The target is a cysteine methyltransferase from Actinomycetes.

Target sequence: MDEEYAEAVLDVVEHVPPGRATTYGTVAEVLRERLGRGGPRMVGQVMARSGGAVPWWRVVDASGRPPAAHRTRALALLRAEGCPLTSHDDDARVVLRRAIWWPDDDGPADVGPGVGAPGGDLSGAGAGGS

Starting minibinder sequence: MSEVERKIARTERRIRNAKGRYRGQLAAVRATGSEGARRLFEEVARDFAKNIRRLERRLRELRAELARQ

The two are predicted to dock like this:
Amino acid sequence: MDEEYAEAVLDVVEHVPPGRATTYGTVAEVLRERLGRGGPRMVGQVMARSGGAVPWWRVVDASGRPPAAHRTRALALLRAEGCPLTSHDDDARVVLRRAIWWPDDDGPADVGPGVGAPGGDLSGAGAGGS
Amino acid sequence: MSEVERKIARTERRIRNAKGRYRGQLAAVRATGSEGARRLFEEVARDFAKNIRRLERRLRELRAELARQ
Repeated sequence: MDEEYAEAVLDVVEHVPPGRATTYGTVAEVLRERLGRGGPRMVGQVMARSGGAVPWWRVVDASGRPPAAHRTRALALLRAEGCPLTSHDDDARVVLRRAIWWPDDDGPADVGPGVGAPGGDLSGAGAGGS
Repeated sequence: MSEVERKIARTERRIRNAKGRYRGQLAAVRATGSEGARRLFEEVARDFAKNIRRLERRLRELRAELARQ
């Protein structure tokens, strides 16, 4: 297994807040930008092997469906956290329009105010000249 | 920095993050009024605690390996 990629997946997932969710595709897109590789199936493989150490129930597919192998438990956890769901039964999906979380807090230093303004604004205006 | 030192630093970060998740889970247990939700959050907290113990064992192994270099 690609340990660097697996660690990156787990690092993203561990920051998803209670009541929010992300998708396999979203995680994969972020990591493709950061690492230049991977896809939603690779994220799914990491979650299946190593996800028990992170809030795995907060990672759903593009339709908002939790992992099939643990769907009932995932829905119970999501519901207990107040995550918006489409129904009260086992066919429920996360209402992604309301719940989707993007891992901008895990991103490069550009998540701060003005970080993305001219490459290294922190280099020109602030102490962050690096 | 040697490969073992990099593994140590990574494992230390994972332990800190795992402890934060564990504390968050304990807070969820205290905050819930539902008996069913409490049991569920307690099960997750136990899983997170088990993972912390695994990581701490891993850290001890890495530190022992470093001491032999």

All structures and binding outcomes here are computed rather than measured.

The first candidate is Arg21Asp, in the binder's first helix, where the arginine forms a salt bridge with the target's Glu14 and touches Ala53, Val54 and Pro55. Were the binder to take on this mutation, the predicted result would be a large improvement in binding. The binder shifts, Asp21 pairs with target Arg58, and binder Arg10, Arg13 and Arg14 gain salt bridges. Removing a positive charge near Arg58 may allow a better fit. This becomes the parent, the design that further mutations build on.

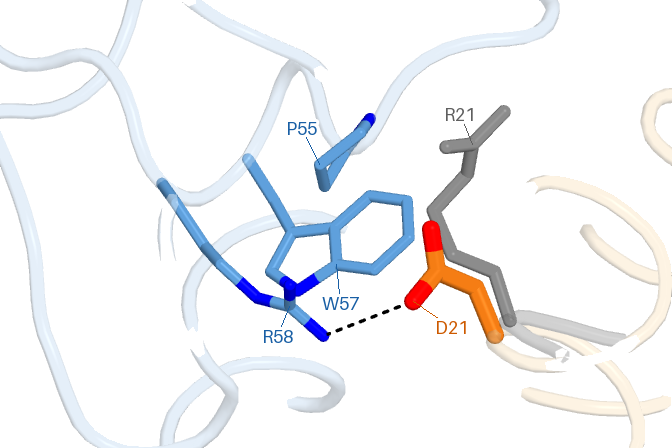
Arg21Asp near target Pro55, Trp57 and Arg58, with the old binder laid onto the new pose (old side chain gray, new one orange, target residues blue). The close-ups each come from a single predicted structure, whose polar contacts are dashed; some don't hold up in repeat predictions, and the text doesn't count them.

Next is Leu40Pro, in the second helix, where the leucine rests against the target's Thr72 and Ala76. The thing to know about this mutation is that it greatly weakens the predicted interaction. The binder can no longer be placed reliably, so there are no new contacts to read. This parent may depend on the leucine's packing or the local backbone shape, and it keeps Leu40.

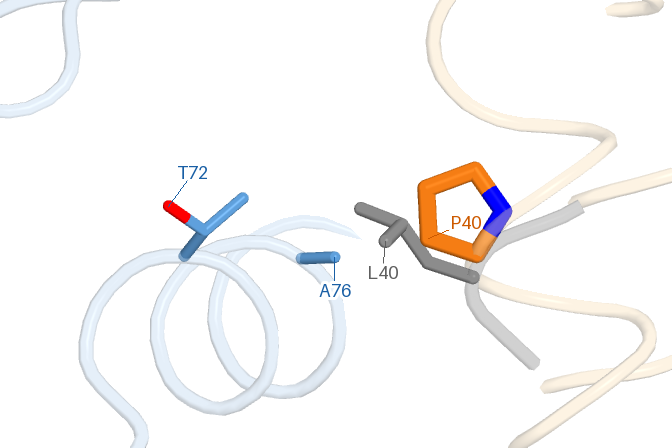
Leu40Pro beside target Thr72 and Ala76.

Asp21Tyr and Ala28Gln arrive together in the first helix, replacing the partner of target Arg58 and an alanine that touches target Ala80. The computed verdict is a gain. In a shifted pose, Tyr21 lies against the target's Pro55 and Trp57, Gln28 only grazes Ala80, and binder Phe41 and Phe48 add contacts. Extra nonpolar packing may outweigh the lost salt bridge, though neither mutation can be credited alone. Both are carried forward.

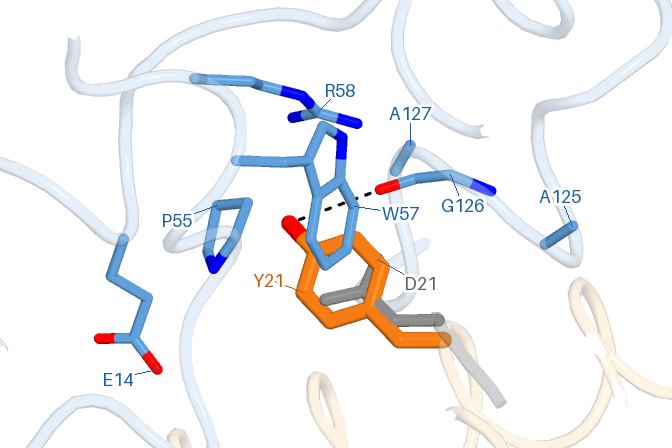
Asp21Tyr, with the old binder overlaid on the new pose, near target residues including Pro55, Trp57 and Arg58.

Arg14Pro removes a first-helix arginine that pairs with the target's Glu7, Asp11 and Glu14 and leans on Leu10. This variant is expected to bind far less tightly than the parent. The pose moves, and Pro14 hardly reaches target Glu14. Losing the salt bridges is a likely cause, and a mid-helix proline may also distort the backbone. Arg14 stays.

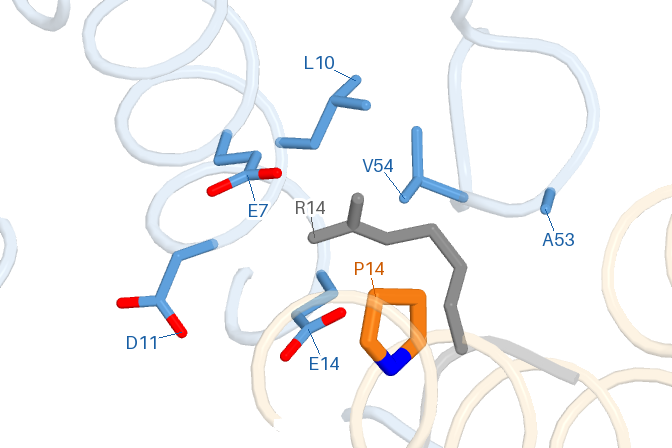
Arg14Pro with target Glu7, Leu10, Asp11 and Glu14.

Another candidate combines Tyr21Arg with Val44Ile. The tyrosine touches target Pro55 and Trp57, while the second-helix valine meets Arg73 and Leu77. Assessed for binding, the pair is predicted to hold much less strongly than the parent and is dropped. Ile44 contacts target Trp57 and Leu77, and Arg21 pairs with target Glu14, which binder Arg13 and Arg14 let go as the pose shifts. The arginines may be competing for one acid, although the isoleucine could share the blame.

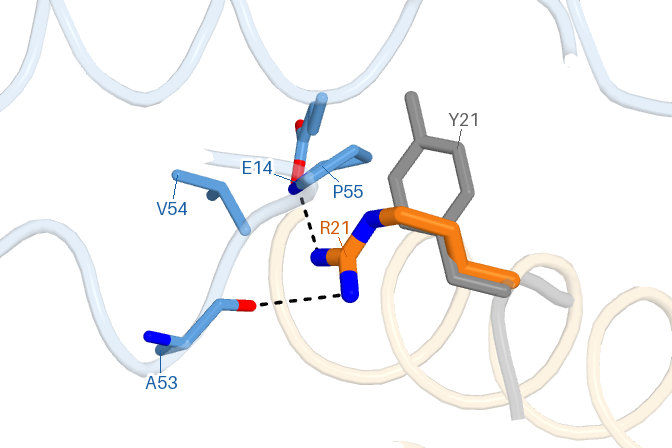
Tyr21Arg near target Glu14, Ala53, Val54 and Pro55, with the old binder overlaid on the new pose.

Leu40Pro now comes up in the parent carrying Tyr21 and Gln28, where the leucine touches target Thr72 and Arg73. Were this binder to adopt it, predicted binding would improve. Pro40 settles against the target's Arg73 and Ala76, and a shift brings binder Gln25 onto Leu77 and binder Glu43 against Arg73. The mutation that hurt earlier is kept this time, perhaps because this parent sits differently on the target. A result in one background need not transfer to another.

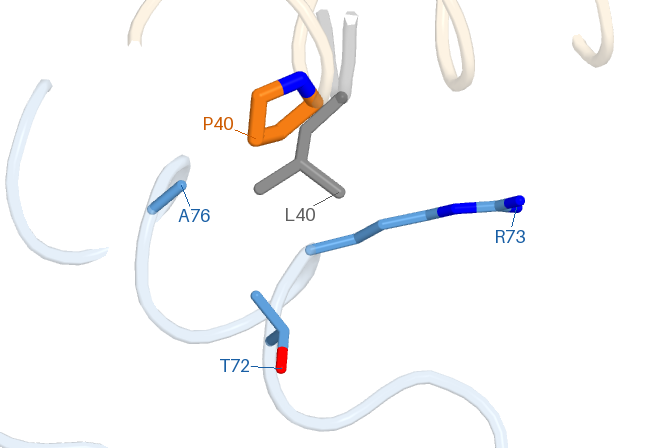
Leu40Pro with target Thr72, Arg73 and Ala76.

Phe41Trp enlarges the neighboring binder residue, which sits against target Ala76, Leu77 and Ala80. What matters about this mutation is that it sharply weakens the modelled interaction. Trp41 keeps Leu77 and Ala80 but misses Ala76, and binder Gln25 comes off Leu77. The larger ring probably fits this patch less neatly, and the parent retains Phe41.

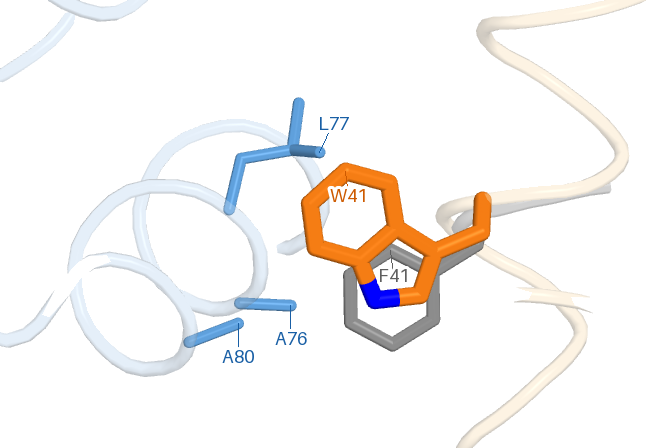
Phe41Trp beside target Ala76, Leu77 and Ala80.

Further along the second helix come Phe48Asp and Asn51His. The phenylalanine contacts target Ala53 and Trp57, while the asparagine touches Gly52 and Ala53 and hydrogen-bonds to the Gly52 backbone. The predicted verdict is a heavy loss, and neither is kept. No dependable pose emerges. Putting a charge against a nonpolar surface is a plausible cause, but its effect cannot be separated from the histidine's.

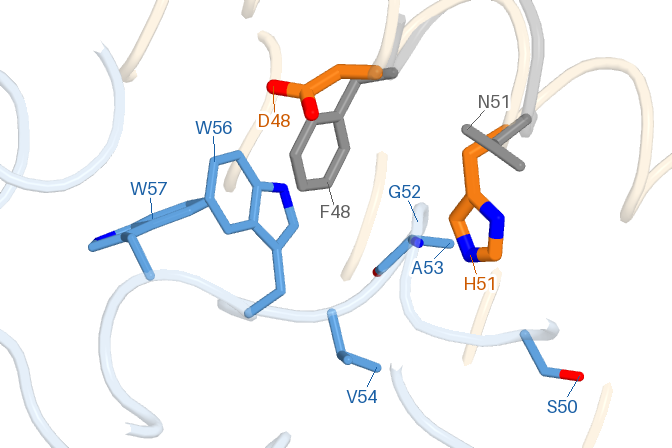
Phe48Asp and Asn51His laid onto the parent's pose, near target residues including Gly52, Ala53 and Trp57.

Tyr21Asp and Gln25Ile alter first-helix residues that touch target Pro55 and Leu77, respectively. By prediction, this variant should bind more tightly than the parent. Asp21 restores the salt bridge to target Arg58, and Ile25 lies against Trp57. Binder Ala18, Gln28 and Val44 also pick up contacts. The pair may work by supplying both a charge match and nonpolar packing, and it forms the new parent.

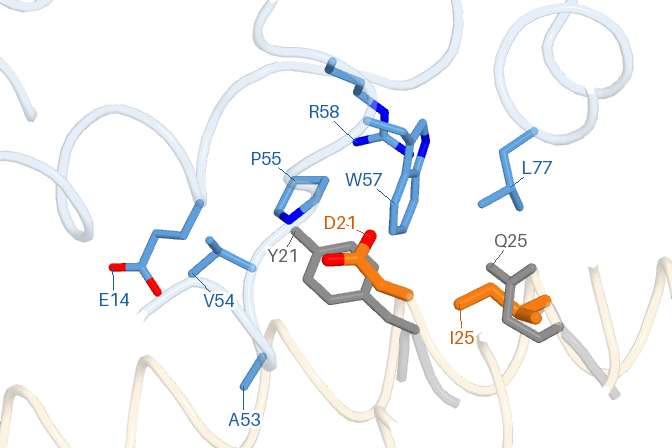
Tyr21Asp and Gln25Ile among target residues including Pro55, Trp57, Arg58 and Leu77.

Arg13Glu and Leu55Phe change one residue in each helix. The arginine pairs with target Asp11 and Glu14, and the leucine just brushes Ala53. When binding is modelled, this candidate holds less strongly than the parent and is set aside. Phe55 makes fuller contact with target Ala53 and binder Arg10 gains a salt bridge to Glu7, but Glu13 sits close to target Glu14. Repulsion between those acids, along with the lost salt bridges, probably outweighs the additions.

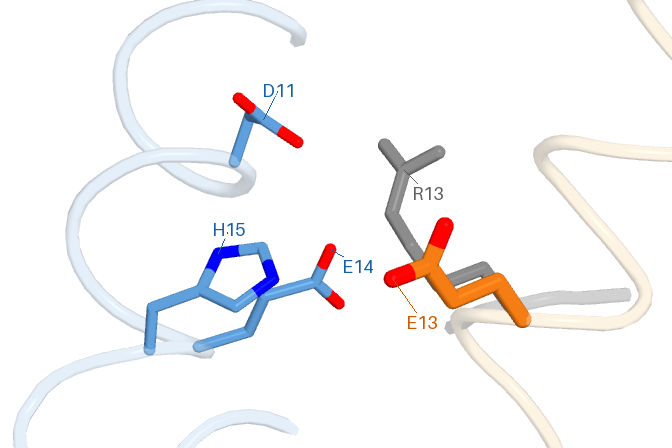
Arg13Glu with target Asp11, Glu14 and His15.

Pro40Tyr replaces the binder proline that meets target Arg73 and Ala76. Were the binder to make this swap, the expected result would be a large loss of binding. Tyr40 touches target Thr72 and Arg73, as leucine did just before proline replaced it. Proline's compact shape may suit this pose, though so small a change in contacts does not explain the size of the drop. Pro40 remains.

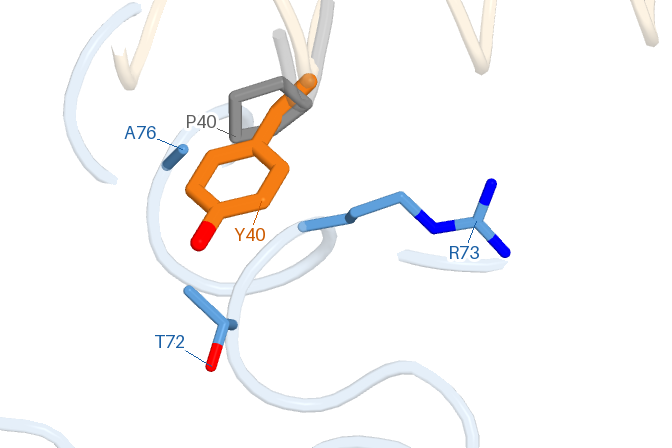
Pro40Tyr beside target Thr72, Arg73 and Ala76.

Arg14Asp comes with Ala18Thr in the first helix. The arginine bridges to target Glu7, Asp11 and Glu14, and the alanine touches Ala53. The thing to know about this pair is that it severely weakens the predicted interaction, leaving no trustworthy pose. An aspartate facing that acidic cluster would likely be repelled, while the threonine's part is unknown. The parent is unchanged.

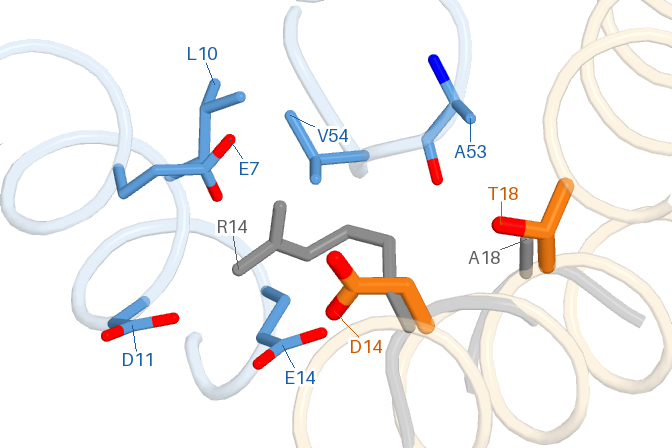
Arg14Asp and Ala18Thr laid onto the parent's pose, near target residues including Glu7, Asp11, Glu14 and Ala53.

Asn51Gly removes the second-helix side chain that hydrogen-bonds to the backbone of target Gly52 and rests on Ala53. The computed verdict is neutral. Gly51 scarcely meets Ala53, but binder Phe48 gains a contact with Gly52. Either that compensates or the hydrogen bond contributes little. The parent keeps Asn51.

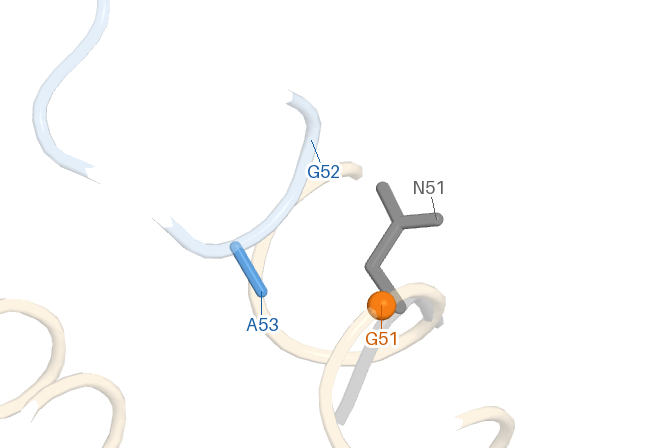
Asn51Gly with target Gly52 and Ala53.

Phe48Trp enlarges the second-helix ring that lies on target Ala53, Val54 and Trp57. This variant is expected to bind less tightly than the parent. Trp48 additionally reaches target Gly52 and Trp56, but binder Ala18 and Asn51 lose their packing against Ala53, and binder Val44 loses Trp56. The bigger ring seems to gain contacts at its neighbors' expense, and it is not adopted.

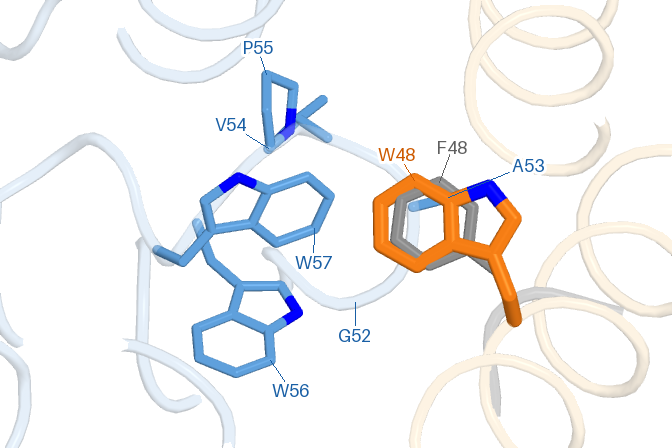
Phe48Trp beside the target stretch from Gly52 to Trp57.

Arg14Lys is then paired with Phe48Trp, changing both the arginine at the target's acidic cluster and the ring on target Ala53, Val54 and Trp57. Assessed for binding, the variant is predicted to be far weaker than the parent and is dropped. It has no reliable placement on the target. Since Phe48Trp alone costs less, the lysine appears to add harm. It keeps the charge but lacks arginine's broad guanidinium group, which can engage several acids at once.

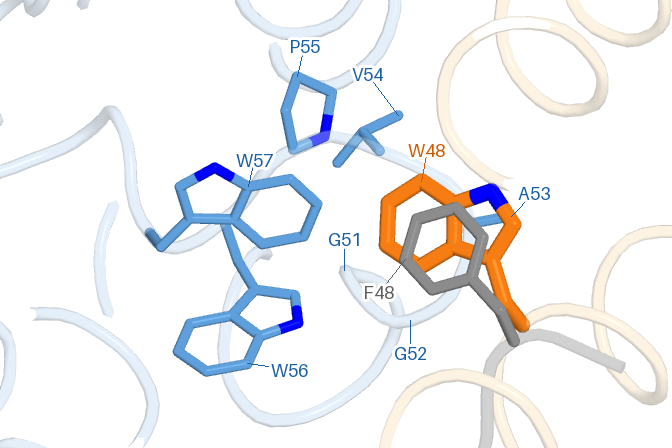
Phe48Trp, from the candidate that includes Arg14Lys, beside target Gly51 through Trp57.

Ala18Ser adds a hydroxyl to the first-helix alanine that touches target Ala53. Were the binder to take it on, predicted binding would stay about the same. Ser18 preserves the contact and hydrogen-bonds to the Ala53 backbone, which may only repay the cost of taking the hydroxyl out of water. Ala18 is retained.

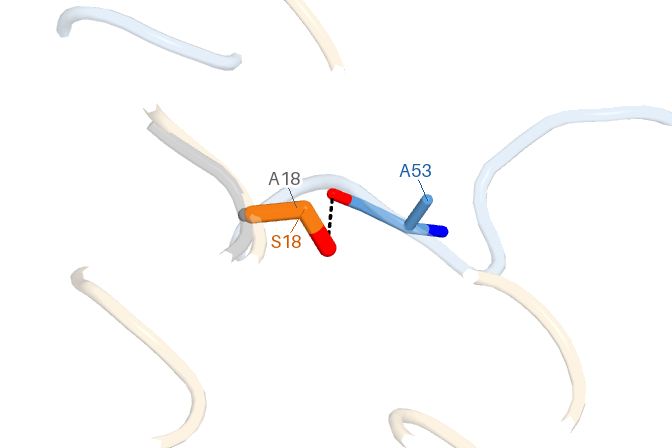
Ala18Ser with target Ala53.

The best design overall is the parent formed by Tyr21Asp and Gln25Ile. Relative to the start it carries Arg21Asp, Gln25Ile, Ala28Gln and Leu40Pro, and it is predicted to bind far better, with a confidently modelled interface.

Final sequence: MSEVERKIARTERRIRNAKGDYRGILAQVRATGSEGARRPFEEVARDFAKNIRRLERRLRELRAELARQ

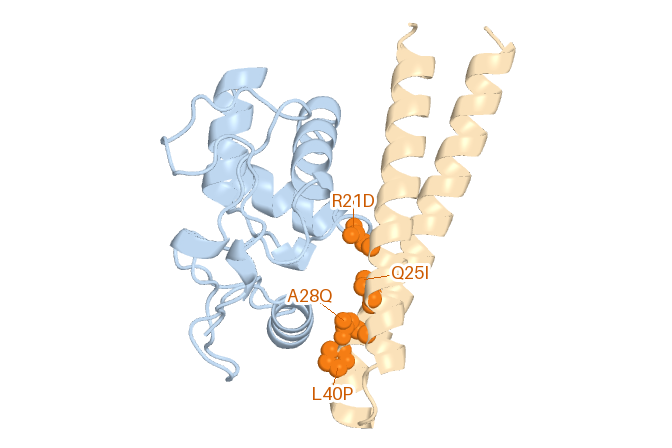
The whole final complex, with the target pale blue, the binder pale orange and side chains that differ from the start as orange spheres.

The predictions favor a binder whose first helix matches the target's charges. That means arginines at binder positions 10, 13 and especially 14, facing the target's Glu7, Asp11 and Glu14. At binder position 21 they favor aspartate opposite target Arg58, accompanied by a nonpolar Ile25 against Trp57.

On the second helix, they favor phenylalanine over tryptophan at both 41, against target Ala76, Leu77 and Ala80, and 48, against Ala53, Val54 and Trp57. Binder Val44 packs between these patches, while Glu43 and Asp47, never varied, pair with target Arg73. Proline is preferred at binder position 40, though that depends on the rest of the sequence. There is room for serine at 18 or glycine at 51.

What the predictions advise against is arginine at binder position 21, acids facing the target's acidic helix or its nonpolar patch, any of the tested replacements for Arg14, and extra bulk at 40, 41 or 48.